# Designing a minibinder against a thioesterase domain-containing protein

The target is a thioesterase domain-containing protein from Alphaproteobacteria.

Target sequence: MKLGEFTLPISISFGHCDPAAIVFYPNYFRWFDRCFHTFLAERAGGHKAICAQLGAKGIGLIDVKANFPSPAVEGDEMSLVLSIEKWSDKTLTLGYEGKVGDRVVVSGSEIRGLFIQKDGRMRAGEMAPLRALLDPLP

Starting binder: SAEEALQRFLAAIQAEMFELAQEQLAQPAEPGDLAPEEVRLVASMEEKGGLVSGHMSFELSDEFFN

Backbone model:
């Protein structure tokens, strides 16, 4: 079940591509991160403001994986869709799908935590306050 | 050779994935906020059956989640 959805358009330029003339694969992970931060800005005032409100150091990456079923090239316009896939007590799972036209060029999943410094150590914060900001029930 | 070029290309992607993982580890905290024993970085790229896949993980301790 998808609880929220956000789309970031990405114009692929020459500098994003490797010598084989396709997008250099690590750039997709940078685009996931940019998409998430843009989503935070659009929904709840951005990463810095959210973290200040929640007393957190960050909404940080725990795990990310992706498949690259079709290459993208210079001049492509990718539509990158972020979906909130799951809220657990201490983690947020995000899905990503990037398309050029109808062609899927990337499909991925991120797990993020709320990083709280507590007694000099970093700990996972509860997701409920973050969920209230990003995905409020009517 | 073509095989050697592919191996060098995959190695370059792996190196960039490790650098990216280190950069993303710093986003939630200032340098030094996570002790080395509290986190293990994993970053990899692989190709199987024509499908390229990538993975990054911050293997955090059970204490982080408890």
């Amino acid at each position: 079940m998808k609880l929220g959805e956000f789309t970031l358009p990405i114009s692929i330029s020459f500098g994003h591509c490797d010598p084989a003339a396709i997008v250099f694969y690590p750039n997709y992970f940078r685009w996931f991160d940019r998409c998430f931060h843009t989503f935070l800005a659009e929904r709840a005032g951005g990463h810095k403001a959210i973290c200040a409100q929640l007393g957190a150091k960050g909404i940080g990456l725990i795990d990310v994986k992706a498949n690259f079923p079709s290459p993208a090239v210079e001049g492509d316009e990718m539509s990158l869709v972020l979906s909130i896939e799951k809220w657990s007590d201490k983690t947020l799972t995000l899905g990503y799908e990037g398309k050029v036209g109808d062609r899927v060029v990337v499909s991925g999943s991120e797990i993020r935590g709320l990083f709280i410094q507590k007694d000099g150590r970093m700990r996972a914060g509860e997701m409920a306050p973050l969920r209230a900001l990003l995905d409020p029930l009517p | 050779s073509a095989e050697e070029a592919l191996q060098r290309f995959l190695a370059a992607i792996q190196a960039e994935m490790f650098e990216l993982a280190q950069e993303q580890l710093a986003q939630p905290a200032e340098p030094g906020d996570l002790a080395p024993e509290e986190v293990r970085l994993v970053a990899s790229m692989e190709e199987k059956g024509g499908l390229v896949s990538g993975h990054m993980s911050f293997e955090l301790s059970d204490e982080f989640f408890n």

Every structure and binding outcome here comes from computation, not from measurement.

## The binder's helix and paired strand

The starting binder is the first incumbent, the design to beat. Its Ile13, in helix 1, rests on target Phe24, Tyr25 and Pro26, while its His55, in strand 2, hydrogen-bonds to target Asp63 and touches Lys65. Would it bind better or worse after I13V and H55I?

Result: Neither; predicted binding is similar, and the incumbent stays. Val13 gives up target Tyr25 and Ile55 loses the hydrogen bond, suggesting that neither contact is essential.

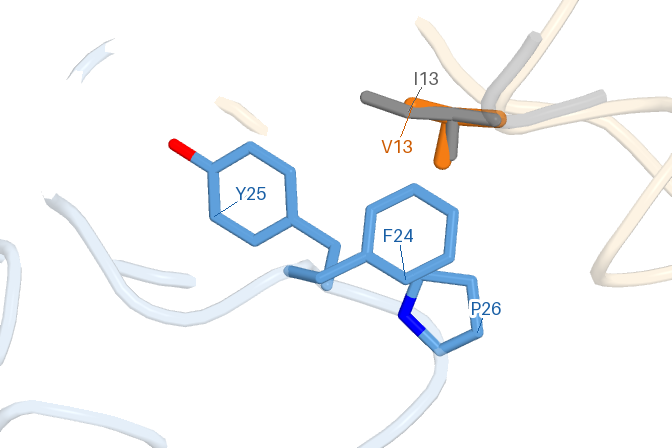
I13V beside target Phe24, Tyr25 and Pro26, with the old side chain gray, the new one orange and target residues blue. The close-ups each come from a single predicted structure, whose polar contacts are dashed; the text follows the consensus of the predictions, so the two can differ.

Binder Phe58, in strand 2, touches target Leu61 and Ile62 and pairs with the Ile62 backbone. Suppose you could order the F58I mutant: does it bind better or worse than the incumbent?

Result: Better; predicted binding improves, and F58I is kept. Ile58 retains the backbone bond and Ile62 contact, and binder Ser57 now meets target Asp63. Isoleucine's branched side chain favors strands, which may steady the pairing.

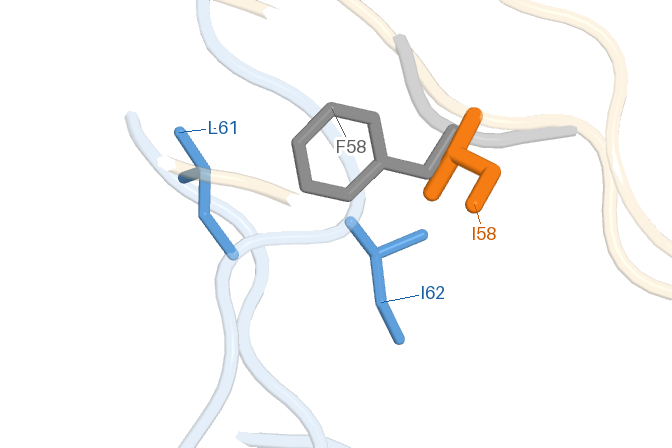
F58I with target Leu61 and Ile62.

Binder Pro28, in helix 1, lies against target Gly58, Gly60 and Phe115. Can you tell whether P28V leaves binding better or worse?

Result: Far better in the prediction, so P28V joins F58I in the incumbent. Val28 touches target Gly58 and Phe115, and nearby contacts shift: binder Gln24 gains a hydrogen bond to target Asp33, while binder Ile58 and Leu60 stop leaning on target Ile62. Removing proline's backbone constraint may let this region settle more favorably.

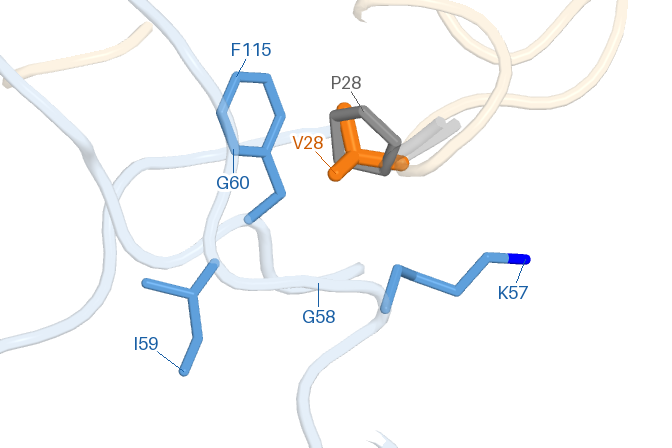
P28V with target Gly58, Gly60 and Phe115.

Binder Gln24, in helix 1, makes that bond to target Asp33 and touches Leu61. Would binding be better or worse after Q24N?

Result: Neither; it is expected to be similar, and Gln24 stays. The shorter asparagine keeps only the Leu61 contact, so the hydrogen bond seems dispensable.

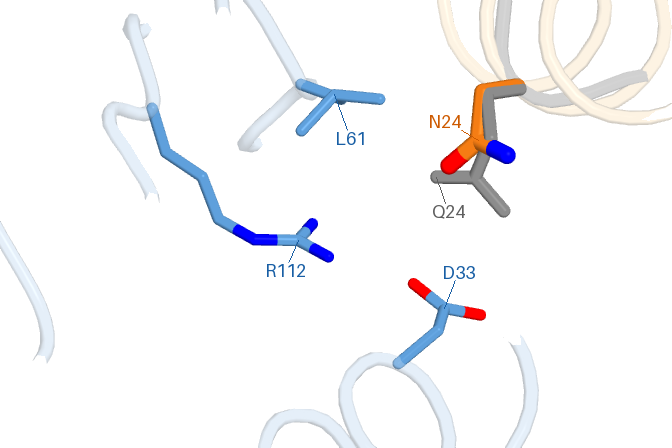
Q24N with target Asp33, Leu61 and Arg112.

Binder Ser57, in strand 2, hydrogen-bonds to target Asp63 and the Ile62 backbone. If you order S57F, should you expect better or worse binding?

Result: Neither; it is computed to be about the same, and Ser57 stays. Phenylalanine lies against both residues, perhaps offsetting the lost bonds with packing.

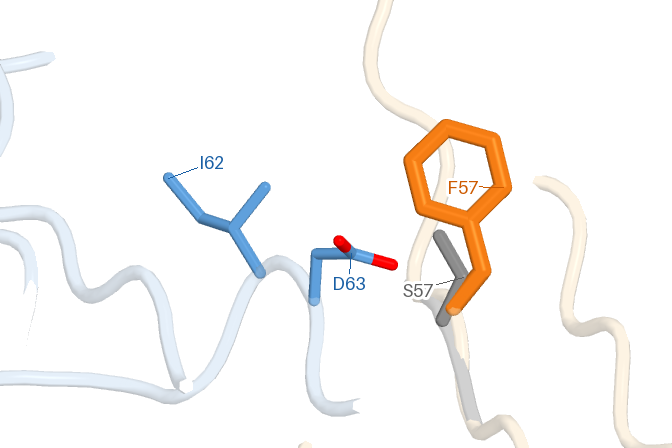
S57F with target Ile62 and Asp63.

## The binder's loop and nonpolar contacts

Binder Met17, in helix 1, touches target Pro26 and Phe29. The binder's loop residue Asp33 forms a salt bridge with target Lys57, hydrogen-bonds to Gln117 and touches Met122. Do M17I and D33W together leave binding better or worse?

Result: Neither; modelled binding looks about equal, and both edits are dropped. Ile17 keeps the same partners. Trp33 lies along target Gln117, Gly120, Arg121 and Met122 and bonds backbone to backbone with Met122, possibly compensating for the lost salt bridge.

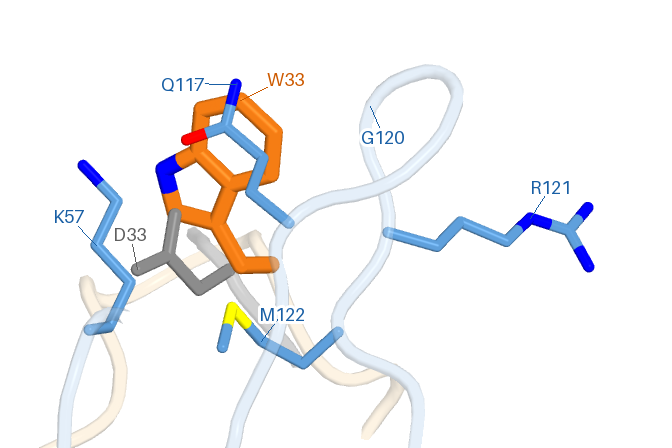
D33W with target Lys57, Gln117, Gly120, Arg121 and Met122.

Binder Met56, in strand 2, contacts target Phe29, Leu61 and Val64 and pairs with the Val64 backbone. Would the binder bind better or worse after M56I?

Result: Neither; the prediction is similar, and Met56 stays. Isoleucine loses Leu61 but preserves the other contacts, which appear sufficient.

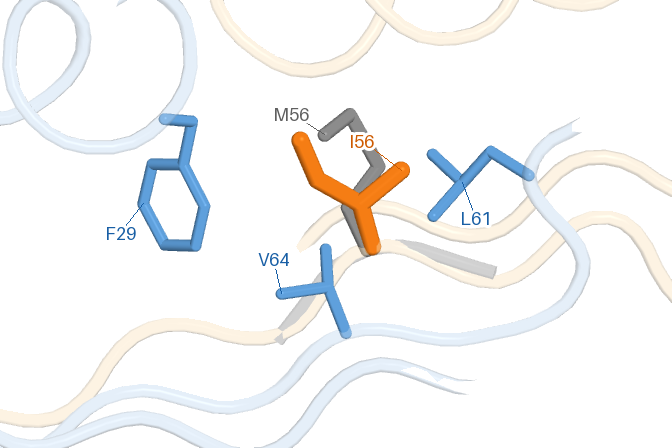
M56I with target Phe29, Leu61 and Val64.

In the incumbent's helix, Ile13 now rests on target Tyr25 and Pro26. You are considering an order for I13E: does it bind better or worse?

Result: Neither; predicted binding is about the same, and Ile13 stays. Glutamate touches target Phe24, Tyr25 and Pro26 but brings its negative charge near Asp18. Any repulsion may be small or offset elsewhere.

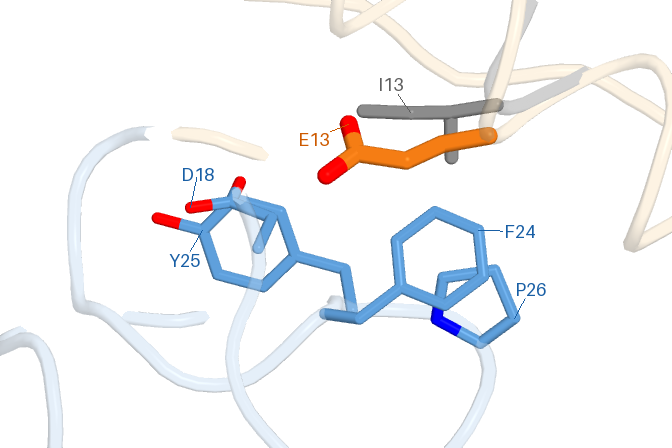
I13E with target Asp18, Phe24, Tyr25 and Pro26.

Binder Leu60, in strand 2, leans on target Phe115. Can you tell whether L60M leaves binding better or worse?

Result: Neither; computed binding looks about equal, and Leu60 stays. Methionine, also nonpolar, reaches the same ring and probably does the same job.

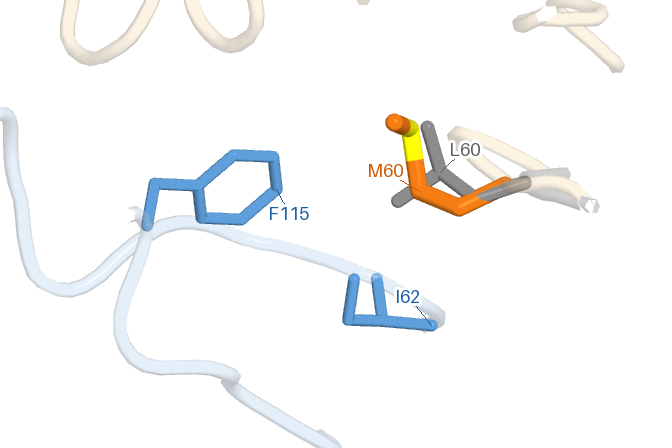
L60M with target Ile62 and Phe115.

On that strand, binder Ile58 now touches target Leu61 and pairs with the Ile62 backbone. Would binding be better or worse after I58K?

Result: Far worse, according to the prediction, so Ile58 stays. The mutant cannot be placed reliably on the target, leaving its contacts unknown. A likely cause is the cost of burying a charge among nonpolar side chains.

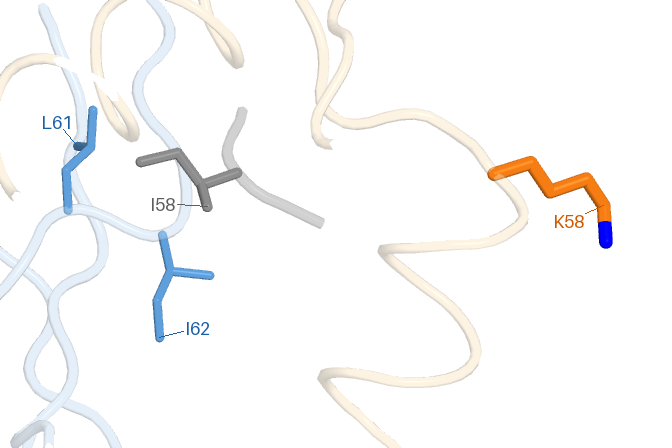
I58K laid onto the incumbent's pose, with target Leu61 and Ile62.

## Around the target's charged side chains

Binder Phe9, in helix 1, only grazes target Asp18. Before ordering F9R, would you expect better or worse binding than the incumbent's?

Result: Neither; it is predicted to be about the same, and the incumbent stands. Arginine forms a salt bridge with Asp18, which alone seems to add little.

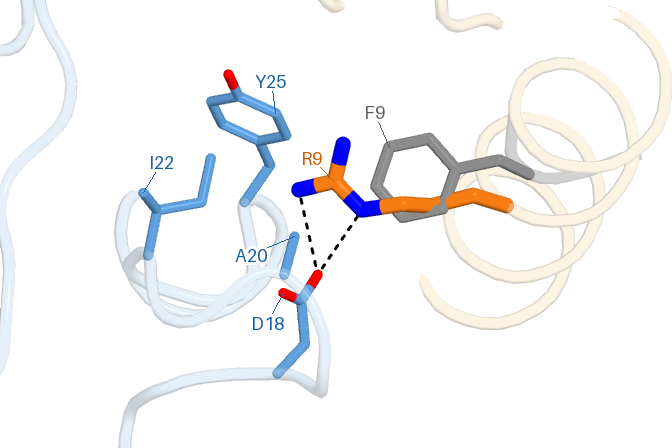
F9R with target Asp18, Ala20, Ile22 and Tyr25.

In strand 2, binder Ser57 still hydrogen-bonds to target Asp63 and the Ile62 backbone. Does S57N leave binding better or worse?

Result: Neither; modelled binding looks about equal, and Ser57 stays. Asparagine's polar amide reproduces both bonds.

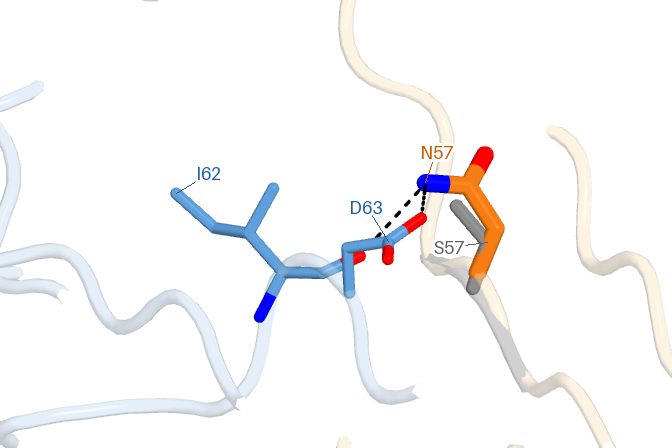
S57N with target Ile62 and Asp63.

In helix 1, binder Glu16 touches target Phe24 and Pro26 and forms a salt bridge with Arg30, while binder Leu20 meets target Phe29 and Arg30. Would binding be better or worse after E16I and L20I?

Result: Neither; it is expected to be similar, and both edits are dropped. Ile16 keeps target Phe24 and Pro26, and Ile20 touches Pro26 and Arg30. Binder Glu23 takes over the salt bridge, which may cushion the change.

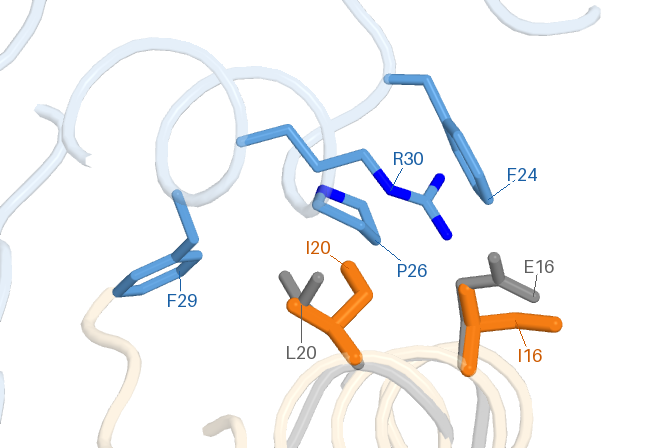
E16I and L20I with target Phe24, Pro26, Phe29 and Arg30.

Binder His55 and Ser57, in strand 2, both hydrogen-bond to target Asp63, and they also contact Lys65 and Ile62, respectively. If you order H55E with S57A, does that mutant bind better or worse?

Result: Neither; predicted binding is about the same, and the incumbent stands. Glu55 still touches target Lys65 but sits near the like-charged Asp63, which Ala57 merely rests against. The lost side-chain hydrogen bonds appear to contribute little.

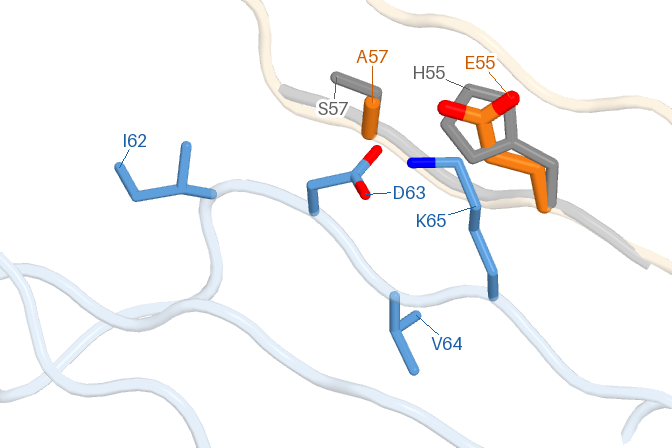
H55E and S57A with target Ile62, Asp63, Val64 and Lys65.

Binder Glu38, in a loop, forms a salt bridge with target Arg121. Can you tell whether E38D leaves binding better or worse?

Result: Neither; computed binding looks about equal, and Glu38 stays. The shorter aspartate scarcely reaches Arg121, but binder Glu63 picks up the bridge, perhaps covering the loss.

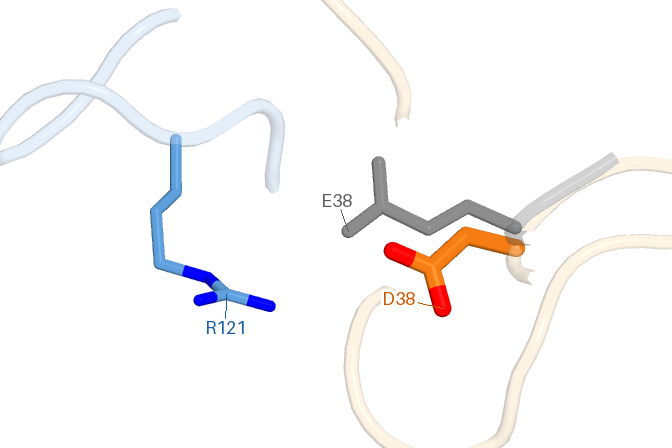
E38D with target Arg121.

In helix 1, binder Phe9 brushes target Asp18, and binder Ile13 rests on target Tyr25 and Pro26. Would binding be better or worse after F9R and I13A together?

Result: Better in the prediction, and both edits enter the incumbent. Arg9 forms a salt bridge with target Asp18 and lies against it and Ala20. Ala13 keeps both partners, and binder Leu10 now reaches target Tyr25. Since F9R alone changes little, the small alanine may help the helix settle, though whether it needs Arg9 is untested.

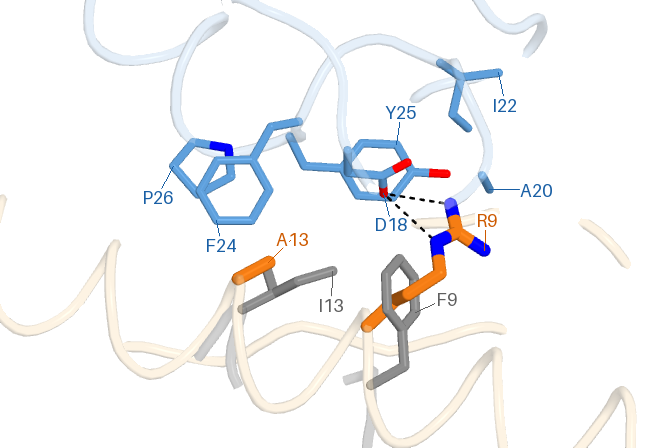
I13A and F9R with target Asp18, Ala20, Tyr25 and Pro26.

## The strand beside target Asp63 and Phe115

The incumbent's Ser57 retains its hydrogen bonds to target Asp63 and the Ile62 backbone. You are weighing an order for S57R: does it bind better or worse?

Result: Neither; predicted binding is about the same, and Ser57 stays. Arginine touches Asp63 without forming a salt bridge, and the position again seems tolerant.

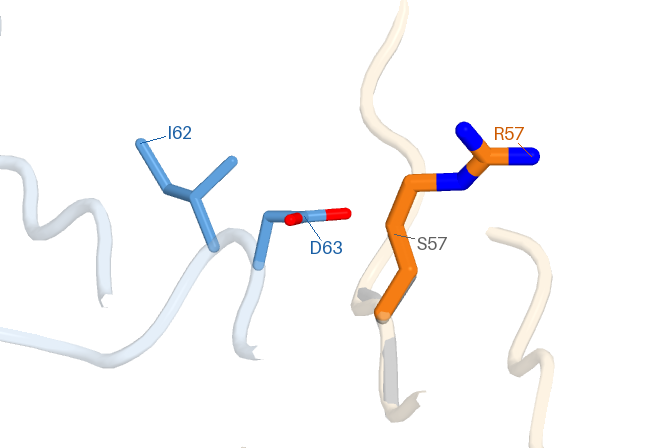
S57R with target Ile62 and Asp63.

Farther along strand 2, binder Leu60 still leans on target Phe115. Does L60E leave binding better or worse than the incumbent's?

Result: Far worse, as modelled, so Leu60 stays. Glutamate finds no stable target contact, and binder Ser57 loses its bond to target Asp63. Given that methionine is tolerated, this site probably needs a nonpolar side chain.

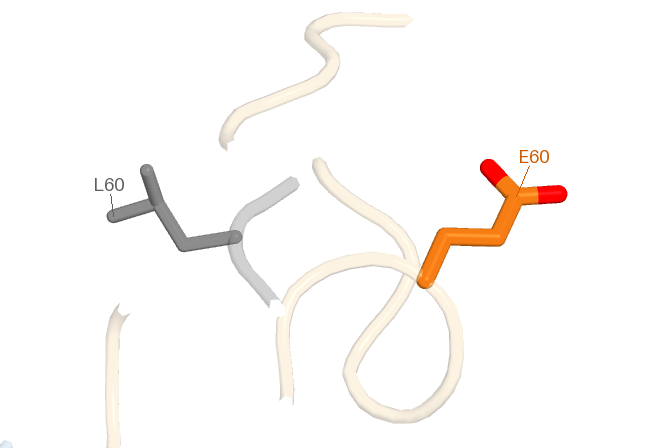
L60E, with the incumbent laid onto the mutant's pose.

## The whole interface

The best design carries F9R, I13A, P28V and F58I. It is predicted to bind far better than the start, with a confidently modelled interface.

Final binder: SAEEALQRRLAAAQAEMFELAQEQLAQVAEPGDLAPEEVRLVASMEEKGGLVSGHMSIELSDEFFN

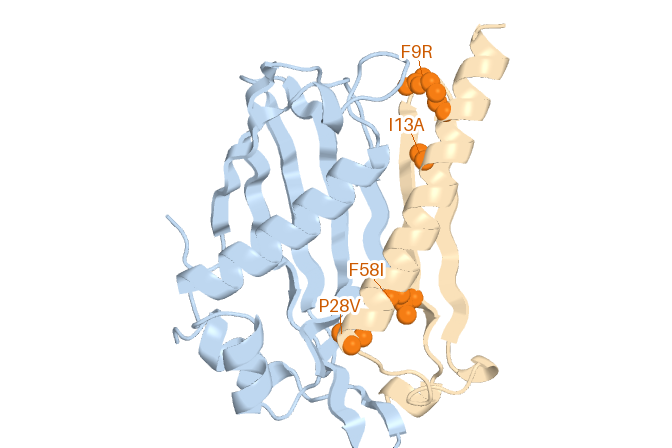
The final complex, target pale blue and binder pale orange, with side chains that differ from the start as orange spheres.

The predictions favor a binder strand whose residues 52, 54, 56 and 58 pair with the backbone of target Phe68, Ala66, Val64 and Ile62. Its side chains at 56, 58 and 60 are nonpolar: methionine or isoleucine at 56, isoleucine over phenylalanine at 58, and leucine or methionine at 60. Binder Phe64 and Phe65 extend this surface, though no mutant tests them.

On the binder's helix, the predictions favor valine over proline at 28, against target Gly58 and Phe115, and alanine at 13 combined with arginine at 9, near target Tyr25 and Asp18. Binder position 57 accepts varied side chains, and the polar contacts at 16, 24, 33, 38 and 55 appear replaceable. Above all, the predictions favor keeping charge out of binder positions 58 and 60, where lysine and glutamate, respectively, bring large computed losses.